The target is pyridoxamine 5'-phosphate oxidase from Nitrososphaerota, or possibly one domain of it: MHKVRFLKKQKILHLATIDSKGMPHLVPVWYKYIGKKFYIGTNTKTSKAKNIAKNNKICFCVDAGVWSPIDGMMGTGRAKLIRDNYKVKKIAGQILLRYFKTLKGKSAKQLLDQTNCVIEITPLKVTSWHY

The starting design is a minibinder of 94 residues: MEELKRQAEEAFERGDYAGLAATLVRLVEEYPDDLEPVLEVLDEHDERLEARAEGDPRAAAALPVVRKYKRLVLSRGAFLYFGDADFAEQLRNR

Structure prediction before any mutation:
Amino acid sequence: MHKVRFLKKQKILHLATIDSKGMPHLVPVWYKYIGKKFYIGTNTKTSKAKNIAKNNKICFCVDAGVWSPIDGMMGTGRAKLIRDNYKVKKIAGQILLRYFKTLKGKSAKQLLDQTNCVIEITPLKVTSWHY
Amino acid sequence: MEELKRQAEEAFERGDYAGLAATLVRLVEEYPDDLEPVLEVLDEHDERLEARAEGDPRAAAALPVVRKYKRLVLSRGAFLYFGDADFAEQLRNR
Repeated sequence: MHKVRFLKKQKILHLATIDSKGMPHLVPVWYKYIGKKFYIGTNTKTSKAKNIAKNNKICFCVDAGVWSPIDGMMGTGRAKLIRDNYKVKKIAGQILLRYFKTLKGKSAKQLLDQTNCVIEITPLKVTSWHY
Repeated sequence: MEELKRQAEEAFERGDYAGLAATLVRLVEEYPDDLEPVLEVLDEHDERLEARAEGDPRAAAALPVVRKYKRLVLSRGAFLYFGDADFAEQLRNR
């Protein structure tokens, strides 16, 4: 399995964060893989952003489902919140262009306007599979 | 999907704004997993209808229908982008 090609093909990353009670919180998110890191555009009011602000330990999984080839990647990592508005809008725009043809439409602009932080994930221990 | 997009274009060009709205609703209903292409078409026709709405009550009447379905499809994208159902719902109500 060519790991970079796989990560650029897939559309959903499953992100686990740790809440204030030590319980895992798991959500599907849009992402972009750049420079061996994952980037997720979000808002500081979301649960995962609040969790990461207090505990930067995360794990993730990206998979290709049920039928052959059964491909996937999972791992642990550390999350960093980027709050600089210029960096946030630049990175969020790059993420959104994986899912929208252009950012000129009202719908893409609305998502971008509501993005006020970016989660930068540095993977640590990574396991991949190809069956 | 191309046939529905063509029908929407033709309805808009002939001023059949009720037919346009109905065609866009079919697009949303028949392609529930195609968020990005559907939103692109809805954004296009929202803009086109808004431009005609002041001068044509039929365009003004169609606009709320298109916007209702755009909010529905956008809330699906917002959930997947932000990964937070409560936050995505707050965006739909704005």

The site spans several stretches of the target. Binder helix 3 lies against the target segment from Y99 to S107. Helix 4 meets the target strand carrying P28 and W30 and reaches across to L96, L111 and T115. The following binder loop and helix 5 cover target N43 to S47 and Q114.

Every structure and binding outcome here comes from computation, with no experimental measurement behind it. Each step makes a substitution in the current lead, the best design up to that point, and is compared with it.

## Step 1: Y81F

With Y81F in binder helix 4, the modelled interaction gets far weaker. The tyrosine sits among target W30, G41, L96, L111 and T115 and hydrogen-bonds to T115. Phenylalanine lacks the hydroxyl, which may be the cause, but the variant cannot be placed reliably on the target, so its contacts offer no explanation. The starting design remains the current lead.

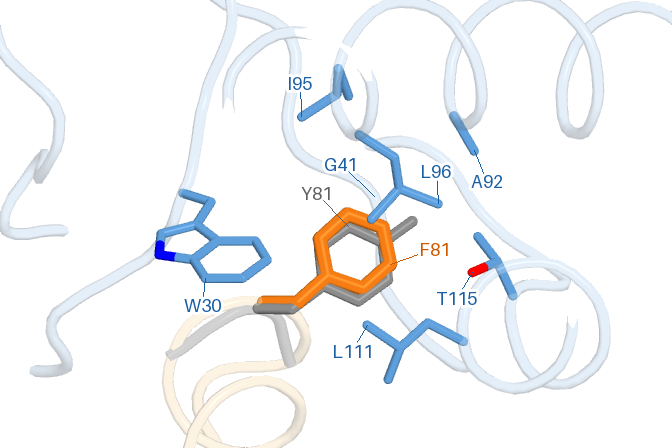
Y81F near target W30, L96, L111 and T115, with the old side chain gray, the new one orange and target residues blue. Only one of the repeated predictions is pictured each time, with dashes for its possible hydrogen bonds; the text follows the consensus of the predictions, so the two can differ.

## Step 2: E36T

E36T, in binder helix 3, scores far above the current lead. Glutamate rests against target Y99 and F100. Threonine keeps these contacts, adds target W30 and hydrogen-bonds to the Y99 backbone, while binder E40 also meets F100. A small, neutral side chain probably suits this aromatic patch because it can make a polar bond without burying a charge. E36T is carried forward.

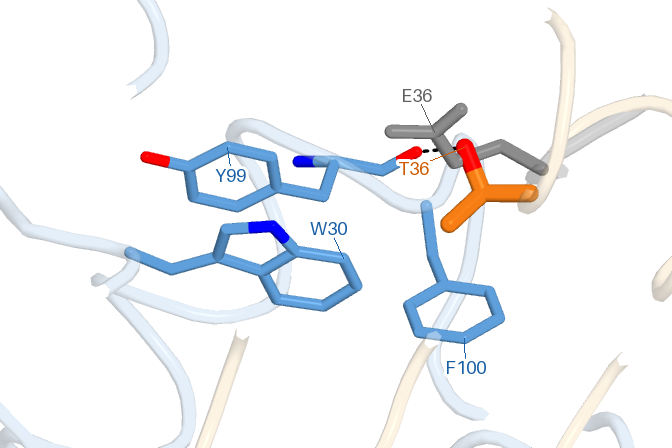
E36T beside target W30, Y99 and F100.

## Step 3: L39H

One helical turn along, L39H is predicted to destabilize the complex greatly. Leucine lies against target F100 and S107. Histidine hydrogen-bonds to S107 but leaves F100, and binder D43 loses its own bonds to S107. The polar ring appears to sacrifice hydrophobic packing while disturbing a neighbour's bonds. L39 stays.

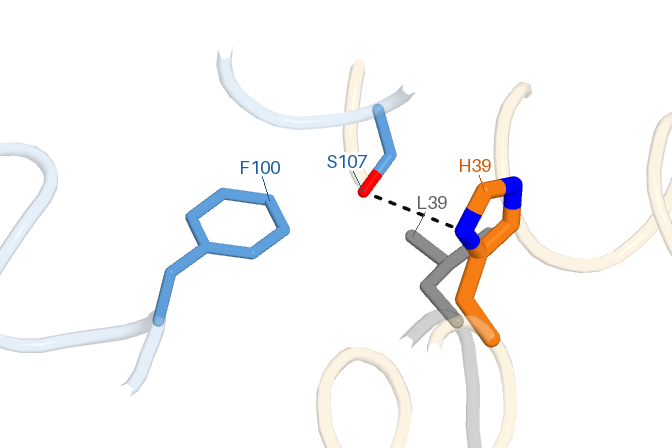
L39H with target F100 and S107.

## Step 4: Y81F with T36 present

Y81F, now made in the design carrying T36, scores below the current lead. This time the contacts can be read: phenylalanine touches the same target residues as tyrosine but makes no hydrogen bond to T115. Binder L74 and F82 gain contacts without making up the difference. The comparison suggests that the hydroxyl itself contributes, and tyrosine is retained.

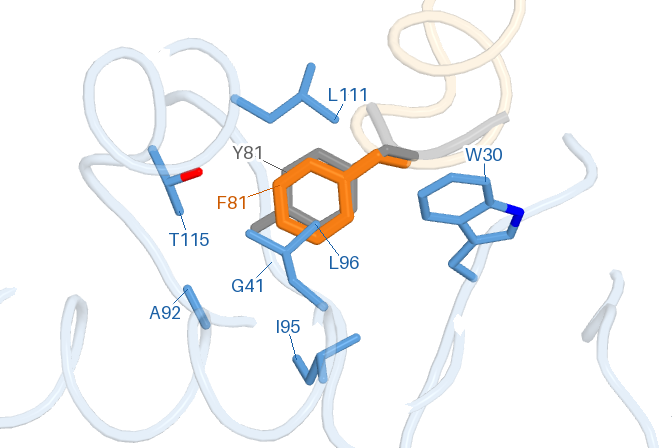
Y81F among target W30, G41, L96, L111 and T115.

## Step 5: K70L

K70L in helix 4 leaves the modelled interaction about the same. Lysine only grazes target K106 and S107, and leucine only grazes S107. Elsewhere, binder D46 gains a salt bridge to target K106, and binder R94 loses its bond to target Q114. Position 70 seems too peripheral to matter much, and the substitution is not kept.

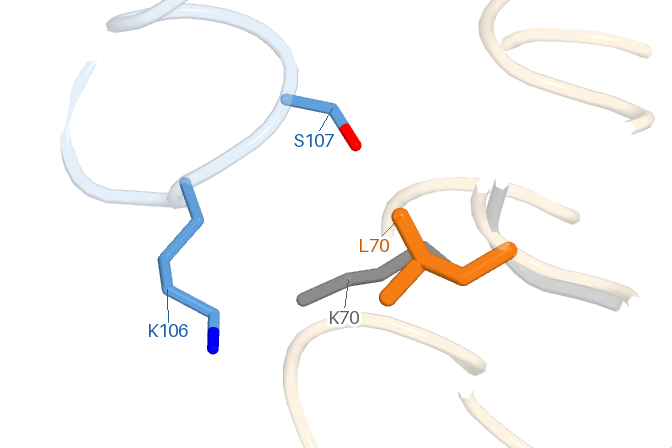
K70L near target K106 and S107.

## Step 6: F79W

The modelled interaction gets weaker when F79W enlarges a ring in helix 4. Either side chain rests on target P28, so the bigger indole finds no new partner. Binder F87 and L91 even gain contacts, leaving the decline without a clear structural explanation. F79 stays.

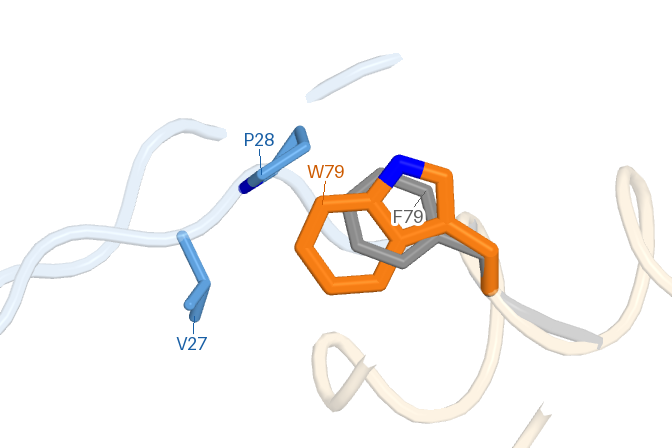
F79W next to target V27 and P28.

## Step 7: D84S

D84S, in the loop after helix 4, scores about level with the current lead. Serine preserves the contact with target T46 but loses aspartate's hydrogen bond to the target S47 backbone. That bond apparently adds little, as can happen when water competes for the same groups. The lead keeps D84.

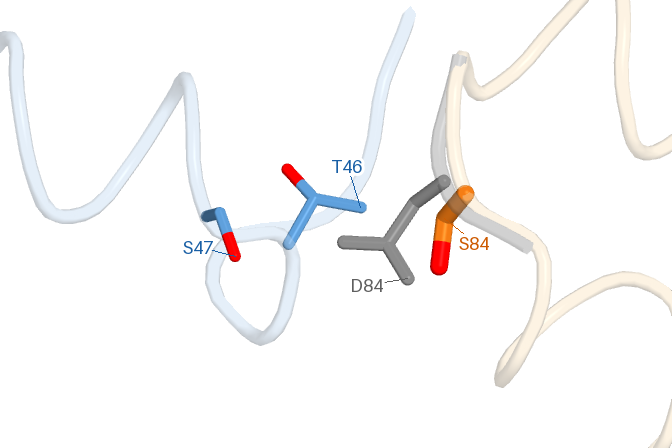
D84S beside target T46 and S47.

## Step 8: T36L

Back in helix 3, T36L makes the modelled interaction far weaker. Leucine still touches target W30, Y99 and F100, but it cannot reproduce threonine's hydrogen bond to the Y99 backbone, and binder E40 comes away from F100. The gain in step 2 therefore seems to involve more than removing a charge: the hydroxyl, the compact shape or both are likely to count. T36 is retained.

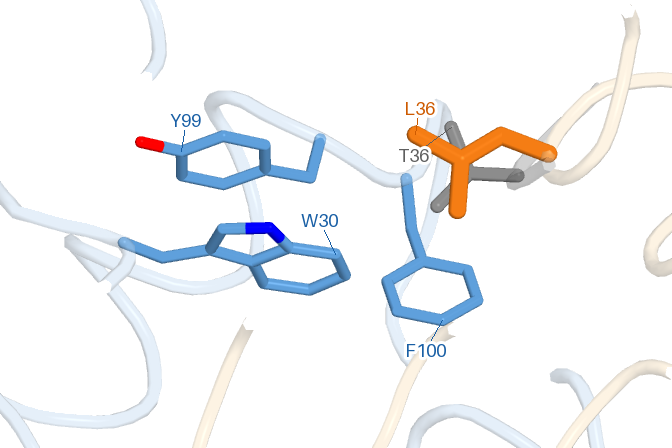
T36L against target W30, Y99 and F100.

## Step 9: L91F

L91F in helix 5 is predicted to stabilize the complex. Leucine reaches only target Q114, whereas phenylalanine spans Q110, L111 and Q114. Binder L74 gains target Q110 and binder F87 gains Q114, although binder R94 gives up its bond to Q114. The broad ring plausibly covers more of this target helix, where leucine and the glutamine methylene groups offer nonpolar surface. The current lead becomes E36T+L91F.

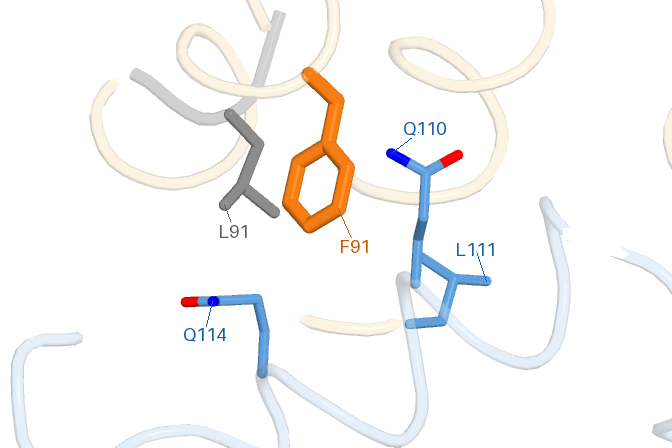
L91F alongside target Q110, L111 and Q114.

## Step 10: R94E

Reversing the charge of the binder's C-terminal residue with R94E has no appreciable effect on predicted stability. In the current lead, arginine merely brushes target Q110, and glutamate makes no lasting contact. Charge probably matters little in a side chain so loosely engaged. R94 stays.

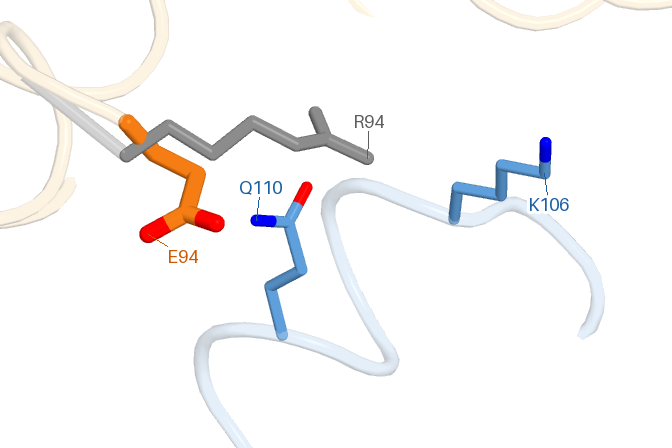
R94E near target K106 and Q110.

## Step 11: F87L

The helix 5 variant F87L scores about the same as the current lead. Phenylalanine touches target N43, K45, T46 and Q114, while leucine holds only N43. A new hydrogen bond from binder Q90 to target K45 may offset the lost packing. An aromatic ring thus seems optional here, though the lead keeps F87.

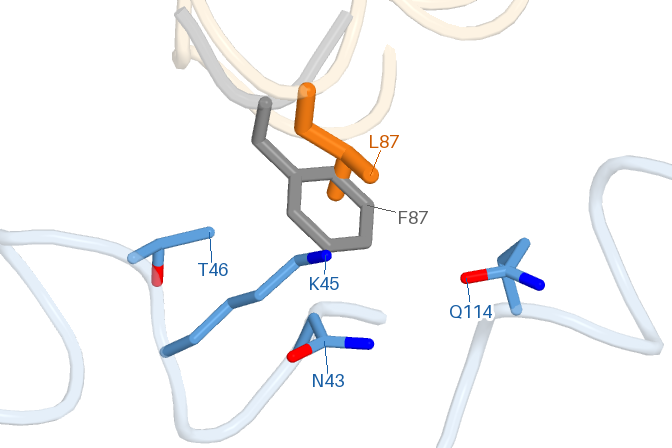
F87L with target N43, K45, T46 and Q114.

## Step 12: F87D

At the same position, F87D scores far below the current lead. Aspartate touches only target T46 and forms no salt bridge with nearby K45. Since leucine also sheds contacts and is tolerated, lost packing alone is an unlikely explanation. The cost may lie in stripping water from a carboxylate at a site better suited to a nonpolar group. The substitution is dropped.

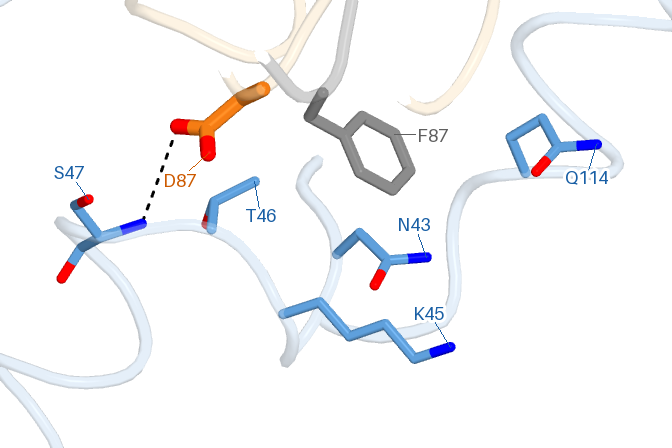
F87D near target N43, K45, T46, S47 and Q114.

## Step 13: F82Q

F82Q, at the end of helix 4, is predicted to destabilize the complex. Phenylalanine lies against target T42, N43, L111 and Q114. Glutamine keeps T42 and hydrogen-bonds to the N43 backbone, but no longer reaches L111 or Q114. The binder's backbone bond to target K48 survives, and new backbone bonds form with target P28 and W30. These polar gains apparently cannot replace the ring's packing, so F82 stays.

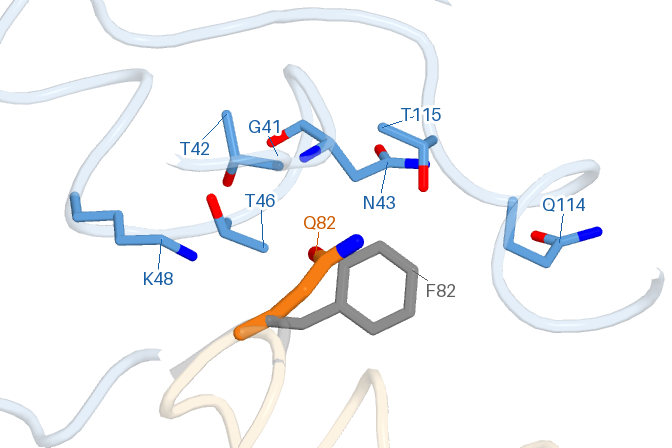
F82Q among target T42, N43, K48 and Q114.

## Step 14: K70A

Shortening a helix 4 side chain with K70A leaves the modelled interaction essentially unchanged. Lysine's faint contacts with target K106 and S107 disappear, and alanine has no consistent partner. Together with K70L, this suggests that neither length nor charge is important here. The current lead is unchanged.

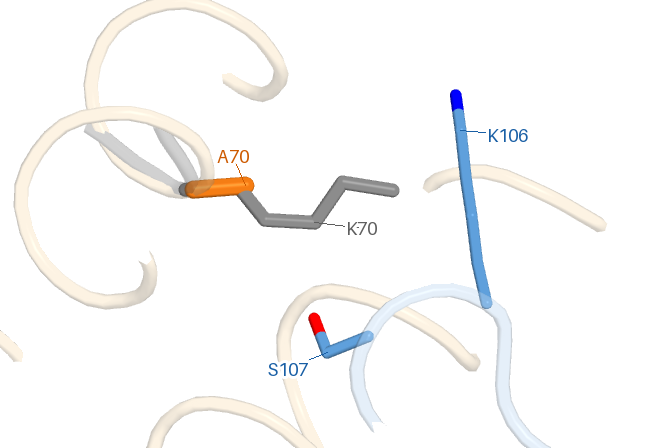
K70A near target K106 and S107.

## Step 15: F79L

F79L in helix 4 scores on a par with the current lead. Leucine only skims target P28, where phenylalanine makes fuller contact, and binder L80 picks up target I12. Read alongside F79W, the result suggests that this position accepts a smaller hydrophobic group more readily than a larger one. F79 is kept.

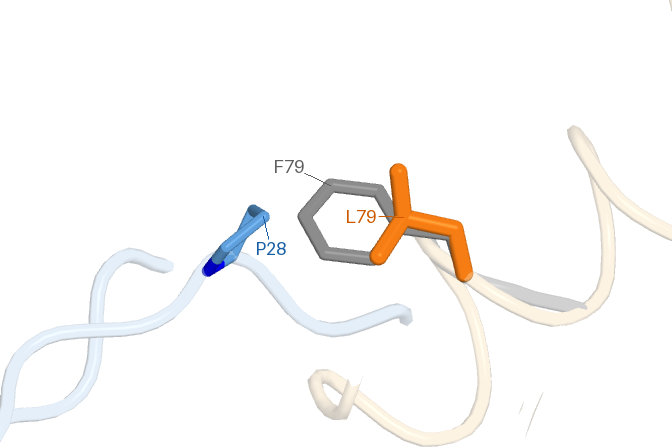
F79L beside target P28.

## Step 16: Y81A

The modelled interaction gets weaker with Y81A in helix 4. Alanine retains target W30 but loses G41, L96, L111 and T115, including the hydrogen bond. Binder F82 now touches T115, yet a methyl group presumably leaves much of the pocket empty. Both replacements tried for tyrosine lack its hydroxyl, so the ring's separate contribution remains uncertain. Y81 stays.

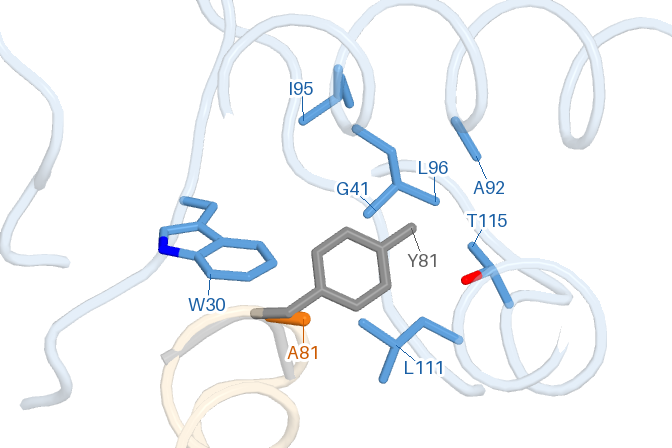
Y81A among target W30, G41, L96, L111 and T115.

## Step 17: T36Y

T36Y in helix 3 is predicted to destabilize the complex severely. Tyrosine touches target Y99 and F100 but loses both W30 and the bond to the Y99 backbone. Its hydroxyl sits much farther from the main chain than threonine's, probably too far to serve the same role. Glutamate, leucine and tyrosine are all larger than threonine, and all lack that bond. T36 is retained.

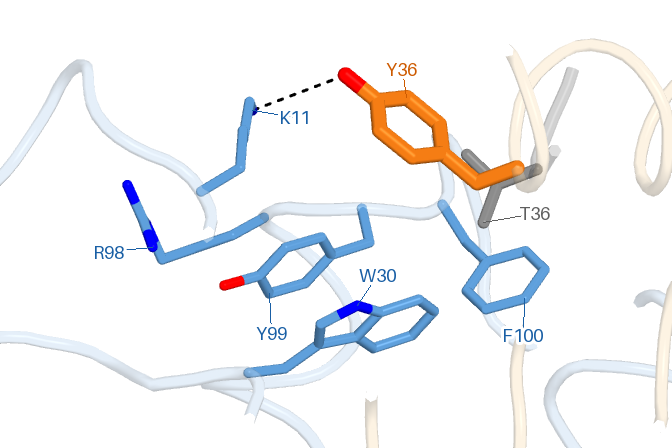
T36Y near target W30, R98, Y99 and F100.

## Step 18: R94K

Predicted stability holds about steady with R94K at the binder's C terminus. Lysine, like arginine, makes only glancing contact with target Q110. Preserving the charge and reversing it give similar results, as expected for a residue at the fringe of the interface. The substitution is not carried forward.

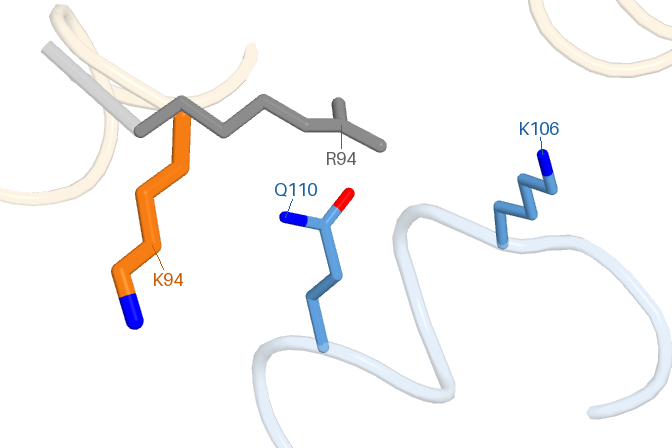
R94K near target K106 and Q110.

## Step 19: G83S

G83S, in the loop just after helix 4, scores below the current lead. Glycine lightly touches target V27, P28, V29 and K48. Serine presses against V27 and hydrogen-bonds to the P28 backbone, while binder F79 loses P28. The added side chain may crowd this junction, or the loop may need backbone angles that glycine adopts more easily. G83 stays.

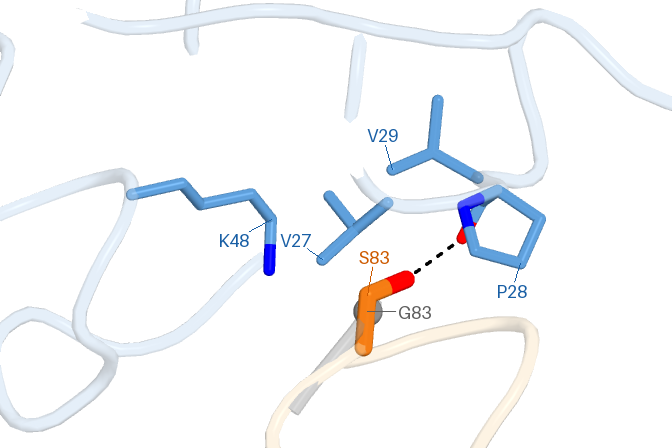
G83S beside target V27, P28, V29 and K48.

## The resulting design

The best design overall is E36T+L91F, which scores far above the start and has a confidently predicted interface: MEELKRQAEEAFERGDYAGLAATLVRLVEEYPDDLTPVLEVLDEHDERLEARAEGDPRAAAALPVVRKYKRLVLSRGAFLYFGDADFAEQFRNR

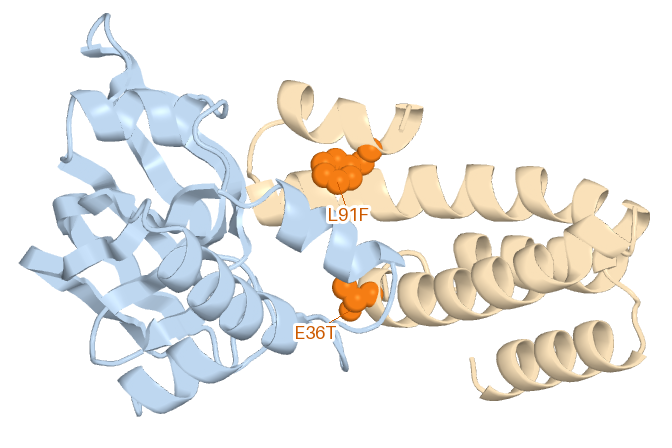
The whole complex, with the target pale blue, the binder pale orange and the substituted side chains T36 and F91 as orange spheres.

On binder helix 3, the predictions favor a compact hydrogen-bond donor at position 36, where threonine fits against target W30, Y99 and F100 and bonds to the Y99 backbone. They also favor leucine at 39, against target F100. Nearby, binder D43 bonds to target K106 and S107, although no substitution tests it directly.

Across helices 4 and 5, the modelled interface relies on aromatic side chains. Tyrosine at 81 fills the pocket beside target W30 and bonds to T115, phenylalanine at 82 bridges target T42 and Q114, and phenylalanine at 91 covers target Q110, L111 and Q114. Binder positions 79 and 87 accept either phenylalanine or leucine, and glycine is preferred to serine at 83. Positions 70, 84 and 94 tolerate the substitutions tried.

The predictions argue against larger side chains at binder positions 36, 79 and 83, against removing the hydroxyl at 81, and against polar or charged replacements at 39, 82 and 87. On this target, they favor a new hydrogen bond when the surrounding nonpolar packing is preserved along with it.